Biochemist: A glycine, with no side chain at all, sits among acidic residues in a helix of our target, a putative dehydrogenase from Enterobacteriaceae. The binder is a nanobody.

The target sequence is: MTLHCAFIGFGKSTTRYHLPYVLNRKDTWHVAHIFRRHAKPEEQAPHYSHIHFTSDLDEVLGDPQVKLVIVCTHADSHFEYAKRALEAGKKCAG

The starting nanobody is: QVQLQESGGGLVQAGGSLRLSCAASGNILASDSIGWYRQAPGKEREFVAAIFSSGYTIYADSVKGRFTISRDNAKNTVYLQMNSLKPEDTAVYYCASAYPIYWGQGTQVTVSS

Modelled complex:
């Protein structure tokens, strides 16, 4: 059974280190959403076509299928995003 | 407090259609999504579909392509259009807000083979 996860942050930590690792584990994880404040051209890459990119964090945290949220933002916002994910009942990594 | 009332359930033949309604009352300012869940006898309640205030929708895999969720903000009502119904869709269907969670009373859907 594949578990749903989501990312908060779409910078280098996400694209170079965390996301490729999770996408190589598709028998375990499905990446449902990536939250970022502003859209980036990299989102249009074909290997991301199944991922919902959003600037509305409630679309991520309000998805009951998402069990794990991976926070990959700069340190100044990391704690608040992790706190919100835990308050929404998600497991949190990052 | 949000109060949710489901309607539109009933008995239908396999392959048929039903439209469920979820009328919301009270203050729903804290809810970013309203969704549908279902519970078959002897099973845990499972997610079916949700719609966000932005119009973004999500569906469980088992209903994608057959069910459509929509909302009418003027009537403060969310709809679940259920097409191509199967006996496996037989359940009590609940609407619910998310965060804080408020549950409706449920409406029975029975799909005969």
């Amino acid at each position: 059974m594949t578990l749903h996860c989501a990312f908060i942050g779409f910078g280098k930590s996400t694209t170079r280190y965390h996301l490729p690792y999770v996408l190589n584990r598709k028998d375990t994880w499905h990446v449902a959403h990536i939250f970022r404040r502003h859209a980036k051209p990299e989102e249009q890459a074909p290997h991301y076509s199944h991922i919902h990119f959003t600037s509305d964090l409630d679309e991520v945290l309000g998805d009951p299928q998402v069990k794990l949220v991976i926070v990959c933002t700069h340190a100044d916002s990391h704690f608040e995003y992790a706190k919100r994910a835990l308050e929404a009942g998600k497991k949190c990594a990052g | 407090q949000v109060q949710l009332q489901e309607s539109g359930g009933g008995l239908v033949q396999a392959g048929g259609s039903l439209r469920l309604s979820c009328a919301a009352s009270g203050n729903i300012l804290a809810s970013d999504s309203i969704g549908w869940y279902r519970q078959a006898p002897g099973k845990e309640r499972e997610f079916v579909a949700a719609i966000f205030s932005s119009g973004y929708t999500i569906y469980a895999d088992s209903v994608k392509g057959r069910f459509t969720i929509s909302r009418d903000n003027a009537k403060n009502t969310v709809y679940l259009q259920m097409n191509s119904l199967k006996p496996e869709d037989t359940a009590v269907y609940y609407c619910a807000s998310a965060y804080p969670i408020y549950w409706g009373q449920g409406t029975q859907v029975t799909v005969s083979s």

How do they meet?

Structural biologist: Every structure and binding outcome here is a computational estimate, and none has been measured. Numbering runs sequentially along each chain, without an antibody scheme. That glycine is target G62. In the binder's CDR2, F52 rests on target G62 and E59, S54 hydrogen-bonds to E59, and I58 meets D63. Binder Y56 lies against target H33, H52 and E59, hydrogen-bonding to H52. Framework Y37 and F47 touch target P64, with F47 also reaching Q65, and D32 of CDR1 sits against the like-charged target D58.

Biochemist: That is our baseline, and all swaps are in the binder. Is the variant with F52Y and Y56H predicted to bind more strongly?

Structural biologist: No, it appears far weaker. One CDR2 ring gains a hydroxyl, and the other becomes smaller and more polar. That may spoil their fit around target E59, but no reliable pose emerges to show it.

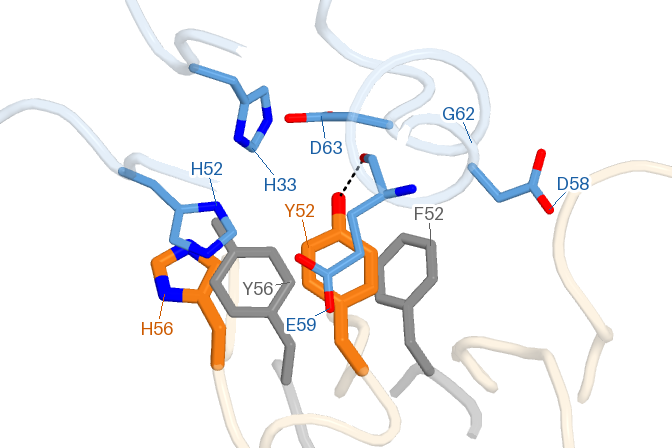
F52Y and Y56H near target H33, H52, E59 and G62, with old side chains gray, new ones orange and target residues blue. Dashes in these pictures mark polar contacts in a single prediction; the text goes by what most predictions agree on, which may be fewer bonds.

Biochemist: Does F52L with Y56L reduce affinity?

Structural biologist: Yes, predicted affinity falls sharply, and the binder cannot be placed with confidence. Leucine is hydrophobic but has no flat face, so grease alone seems insufficient against this helix and the neighboring target histidines.

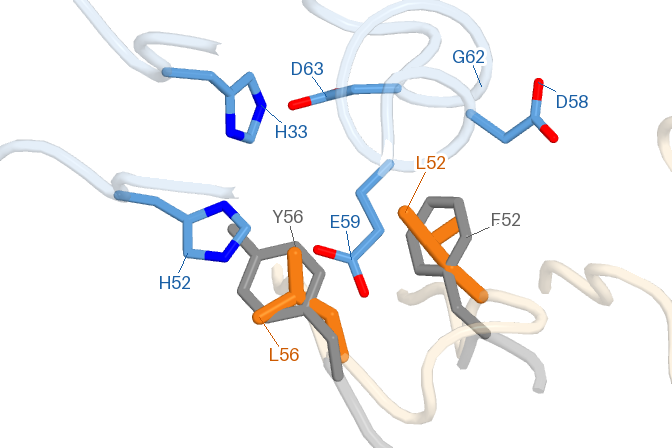
F52L and Y56L laid onto the earlier pose, near target H33, H52, E59 and G62.

Biochemist: Is Y99F, in CDR3, likely to harm binding?

Structural biologist: No, it is predicted to be neutral. The tyrosine has no steady contact, whereas phenylalanine, lacking the hydroxyl, settles against target L61, G62 and A88. That nonpolar patch suits it chemically, but the contacts bring no clear gain, and the baseline stays.

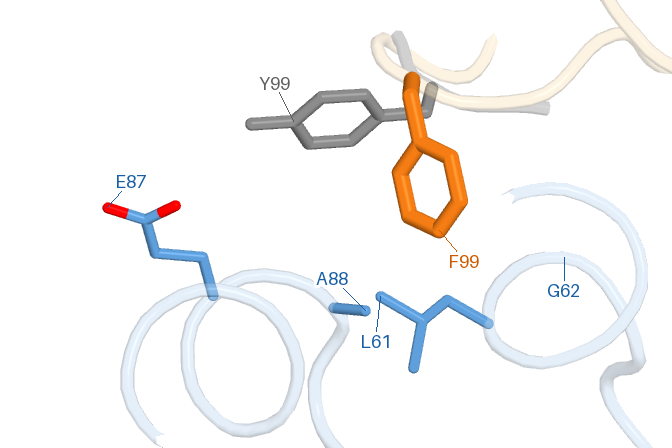
Y99F beside target L61, G62 and A88.

Biochemist: With A98I and Y99F together, is binding tightened or loosened?

Structural biologist: Tightened, by the look of the prediction, and this becomes the baseline. Neither original CDR3 residue holds a contact; now I98 covers target G62, and F99 meets D58 and G62. Glycine leaves the helix backbone exposed, which bulky side chains can plausibly cover. Since Y99F alone is neutral, A98I seems to matter, perhaps in partnership with it.

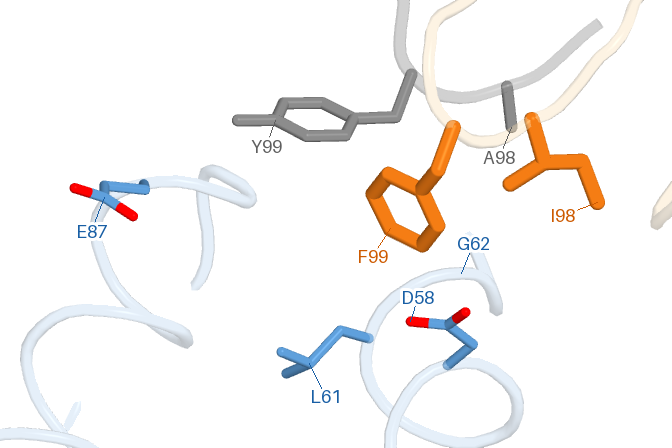
A98I and Y99F beside target D58, L61 and G62.

Biochemist: Is the P100R variant predicted to bind more strongly?

Structural biologist: Yes, it appears to, and the swap is kept. Neither residue at this CDR3 position steadily touches the target, so contacts don't explain it. Positive charge may suit the acidic site, or losing proline may relax the loop.

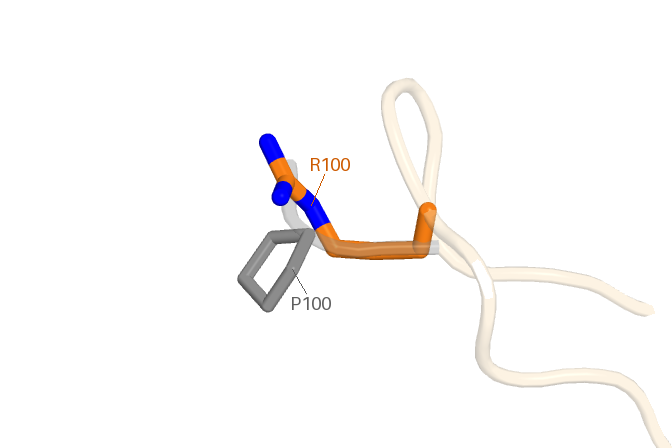
P100R, with no target residue close enough to draw.

Biochemist: Does F52L with Y56M reduce affinity?

Structural biologist: Yes, the modelled loss is large. In the baseline, F52 spans target D58, E59 and G62, and Y56 reaches the histidines; the variant has no dependable pose. Leucine and flexible methionine may be poor substitutes for two rigid rings.

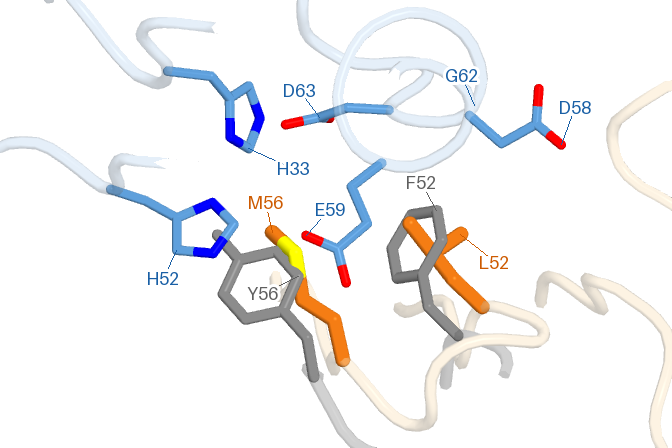
F52L and Y56M near target H33, H52, D58, E59 and G62.

Biochemist: Is F52Y alone likely to be harmful?

Structural biologist: No, it is computed to be neutral, and is not kept. The tyrosine leaves target D58 and G62, lies against H52 and E59, and hydrogen-bonds to the E59 backbone. Meanwhile binder Y56 loses its hydrogen bond to target H52 and its contacts with H33 and E59. Gains and losses may cancel.

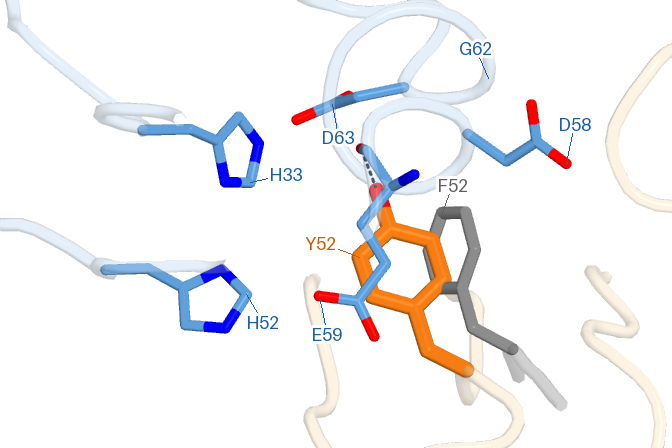
F52Y among target H52, D58, E59 and G62.

Biochemist: With S54T, is binding tightened or loosened?

Structural biologist: Seemingly neither, in the prediction. Threonine keeps this CDR2 hydrogen bond to target E59 and adds a contact with target D56. The shared hydroxyl may be what counts, and serine stays.

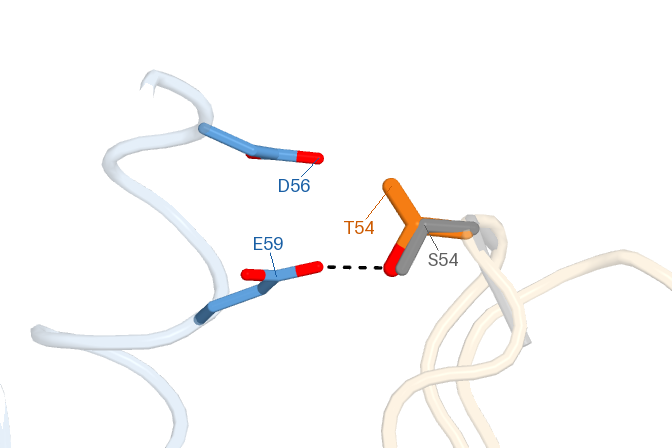
S54T beside target D56 and E59.

Biochemist: Is the variant with I98M and F99I predicted to bind more strongly?

Structural biologist: No, far more weakly. Binder residue 98 moves from target G62 to P64, which binder Y37 stops touching. Where F99 covers target D58, L61 and G62, isoleucine only grazes D58. Together the swaps seem to pull CDR3 off the helix.

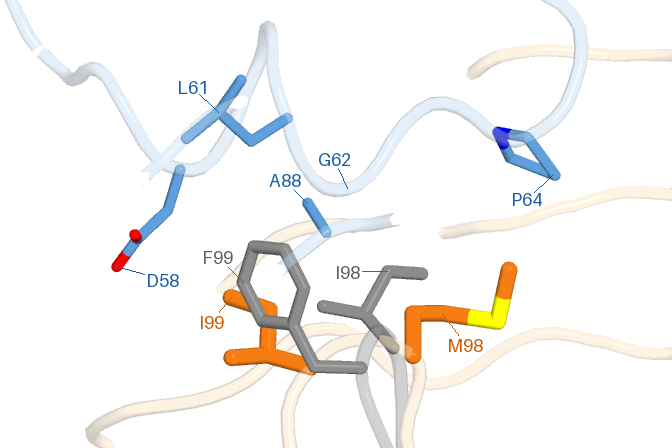
I98M and F99I near target D58, L61, G62 and P64.

Biochemist: Does F99R reduce affinity?

Structural biologist: Yes, predicted affinity drops. Arginine gives up the ring's contacts with target D58, L61 and G62 and finds no lasting replacement. Even beside an aspartate, positive charge apparently cannot make up for that packing.

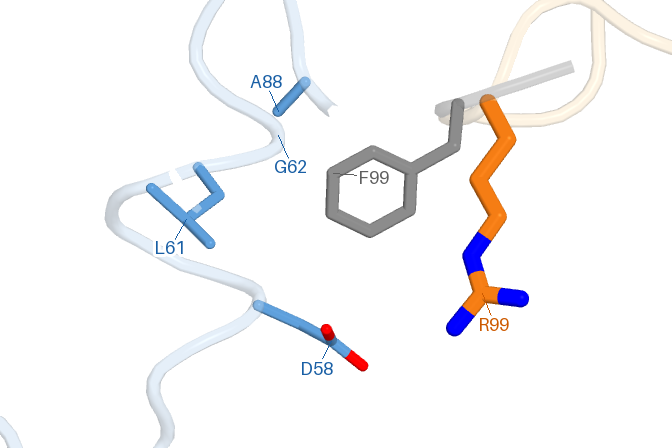
F99R near target D58, L61 and G62.

Biochemist: Is F99I by itself likely to be harmful?

Structural biologist: Yes, it is expected to be very harmful, even with I98 intact. Again only a glancing touch on target D58 remains. The shorter, branched side chain probably cannot reach across to L61 and G62 as the ring does.

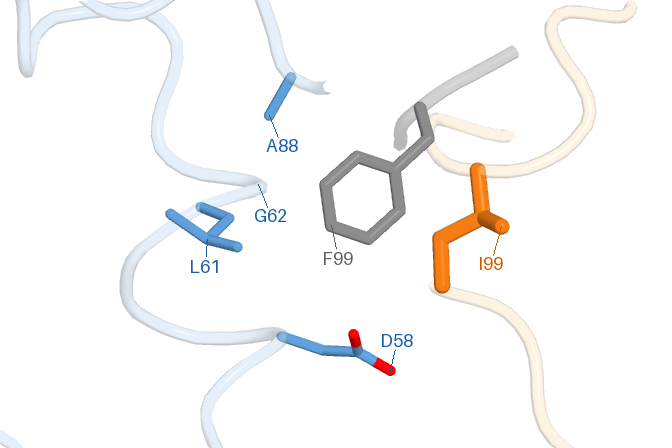
F99I near target D58, L61 and G62.

Biochemist: With D32K, in CDR1, is binding tightened or loosened?

Structural biologist: Tightened, as modelled, so it joins the baseline. Neither the aspartate, by this stage, nor the lysine makes a steady contact. But D32 lies near target D58 in the starting design, so I infer that reversing the charge eases longer-range repulsion from the acidic surface.

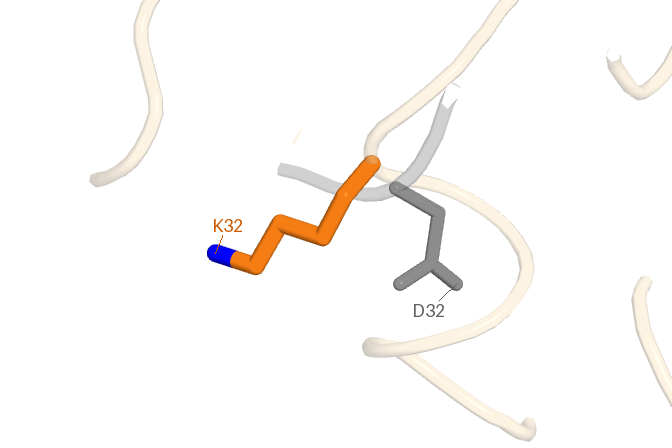
D32K, with no target residue near enough to show.

Biochemist: Is the variant with F52G and Y56F predicted to bind more strongly?

Structural biologist: No, it appears much weaker, with no trustworthy pose. Glycine removes the ring lying on target D58, E59 and G62, and phenylalanine drops the hydroxyl near target H52. Their shares of the loss can't be separated.

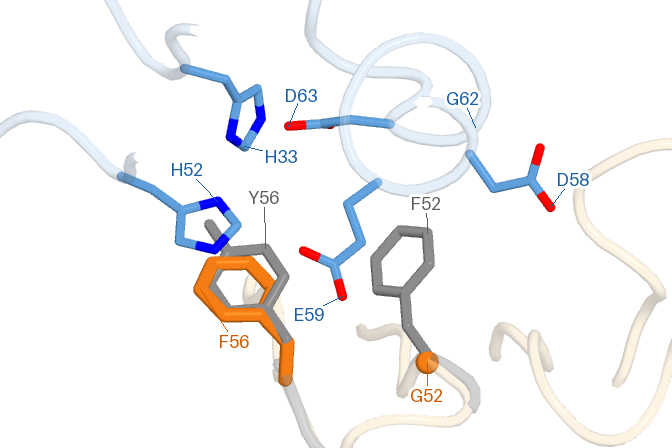
F52G and Y56F laid onto the earlier pose, near target H52, D58, E59 and G62.

Biochemist: Does S33N reduce affinity?

Structural biologist: No, it leaves predicted affinity about as is. This CDR1 serine has no regular partner. The longer asparagine brushes target D58, while binder F52 slips off target G62. With no net benefit, serine stays.

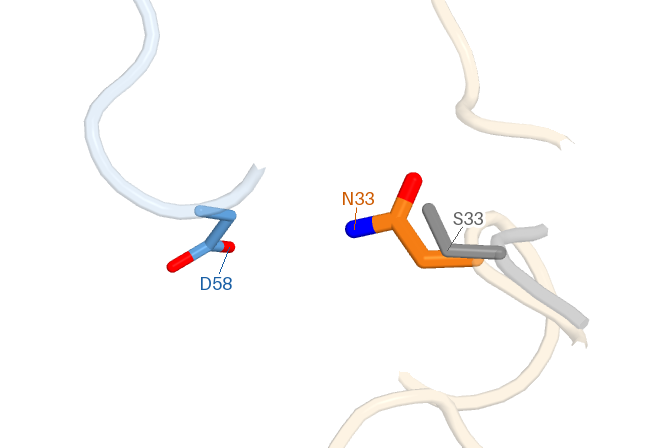
S33N beside target D58.

Biochemist: Is A30L with I58L likely to be harmful?

Structural biologist: Yes, the prediction is weaker binding. Binder position 30, in CDR1, has no stable contact either way, and leucine at 58 meets target D63 as isoleucine does. The contacts leave this loss unexplained.

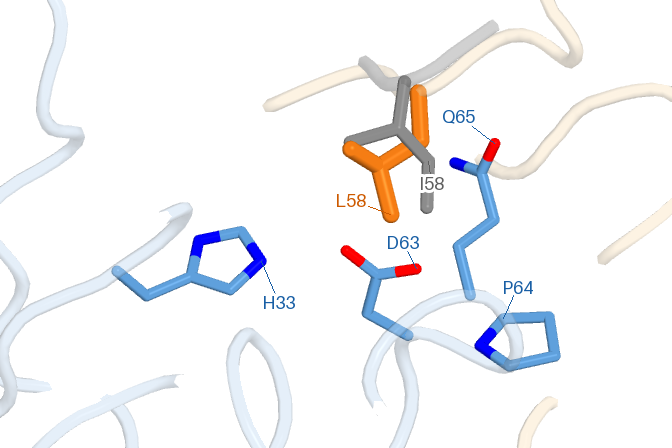
I58L near target H33, D63, P64 and Q65.

Biochemist: With S31A and I58L, is binding tightened or loosened?

Structural biologist: Neither, by the computed result, so the baseline holds. Binder position 31, in CDR1, forms no steady contact before or after, and L58 still meets target D63. This hints that A30L is the trouble in the previous pair, though that swap is never isolated.

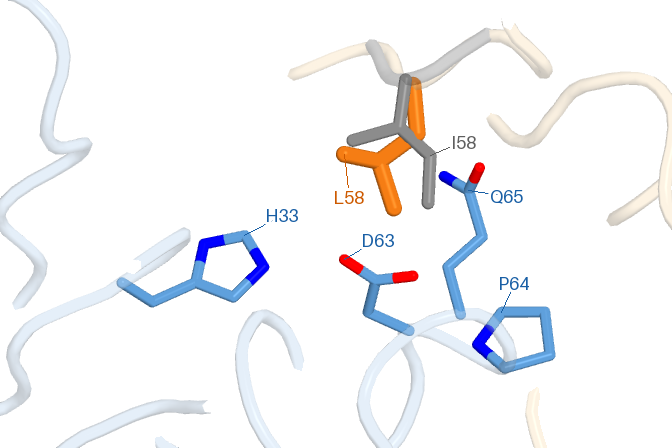
I58L beside target D63, P64 and Q65.

Biochemist: Is the variant with F52M and I58L predicted to bind more strongly?

Structural biologist: No, it appears far weaker. L58 retains target D63, but methionine at 52 touches only target E59, losing D58 and G62. Since I58L seems tolerated alongside S31A, the missing ring is the likelier cause, although the swaps could interact.

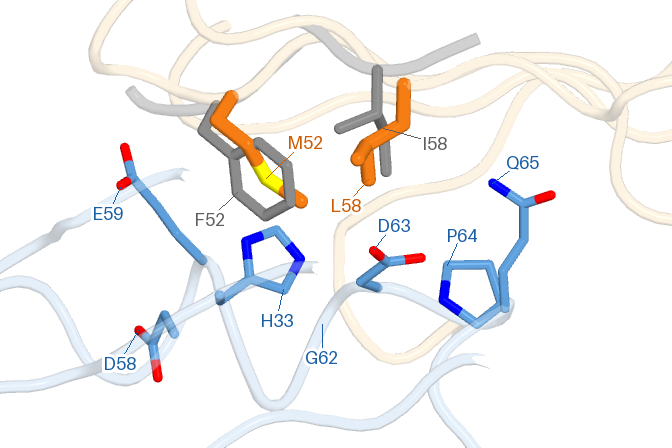
F52M and I58L near target D58, E59, G62 and D63.

Biochemist: Does S31A alone reduce affinity?

Structural biologist: No, expected affinity is about unchanged, and the swap is not kept. Neither side chain engages the target consistently, so this hydroxyl looks dispensable.

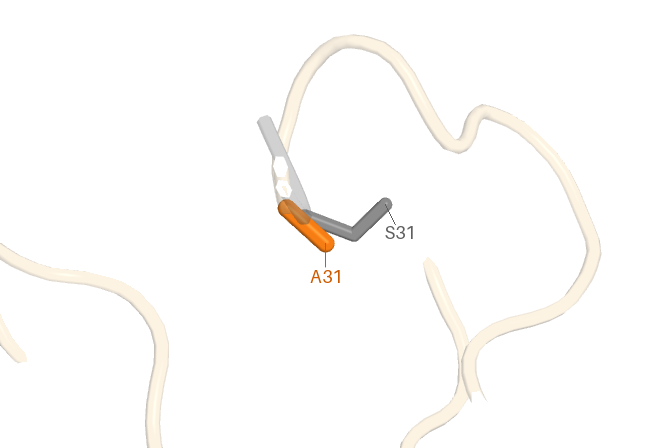
S31A, with no target residue within drawing distance.

Biochemist: Is Y56P likely to be harmful?

Structural biologist: Yes, severely so in the prediction, which yields no convincing pose. Proline removes the ring that lies against target H33, H52 and E59, along with its hydrogen bond. It also constrains the backbone, so CDR2 may be distorted as well.

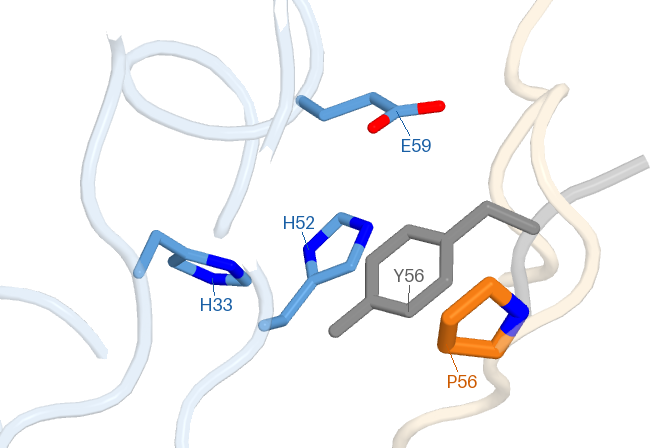
Y56P near target H33, H52 and E59.

Biochemist: Which design comes out best overall?

Structural biologist: The one carrying D32K, A98I, Y99F and P100R. It is predicted to bind far better than the start, with moderate confidence in the modelled interface.

Its sequence is: QVQLQESGGGLVQAGGSLRLSCAASGNILASKSIGWYRQAPGKEREFVAAIFSSGYTIYADSVKGRFTISRDNAKNTVYLQMNSLKPEDTAVYYCASIFRIYWGQGTQVTVSS

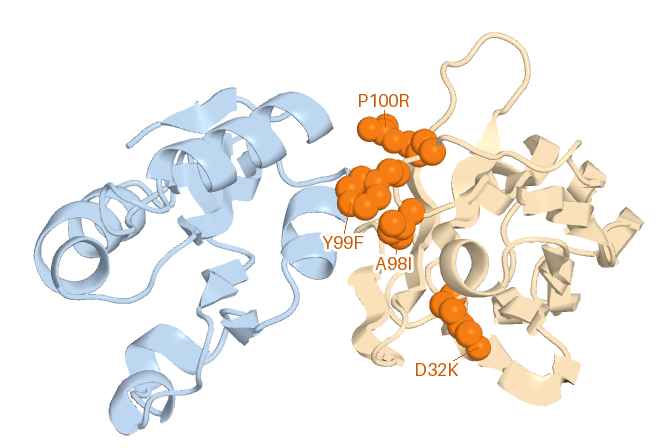
The whole final complex, with the target pale blue, the binder pale orange and side chains that differ from the start as orange spheres.

Biochemist: So what does this target want from a binder?

Structural biologist: The predictions favor covering the helix around target G62 with broad side chains: an aromatic ring at binder position 52, where phenylalanine and tyrosine fare alike, and isoleucine at 98 paired with phenylalanine at 99. They favor keeping binder Y56 against the target histidines, although its only lone replacement is proline. Around that core, a small hydroxyl-bearing residue at binder 54 bonds to target E59, an aliphatic one at 58 meets target D63, and framework F47 covers target P64 and Q65.

They also favor positive residues at binder 32 and 100, outside direct contact, plausibly because the site is acidic. What they discourage is giving up the CDR2 rings for smaller or flexible side chains, putting proline at 56, or trading the ring at 99 for isoleucine or arginine.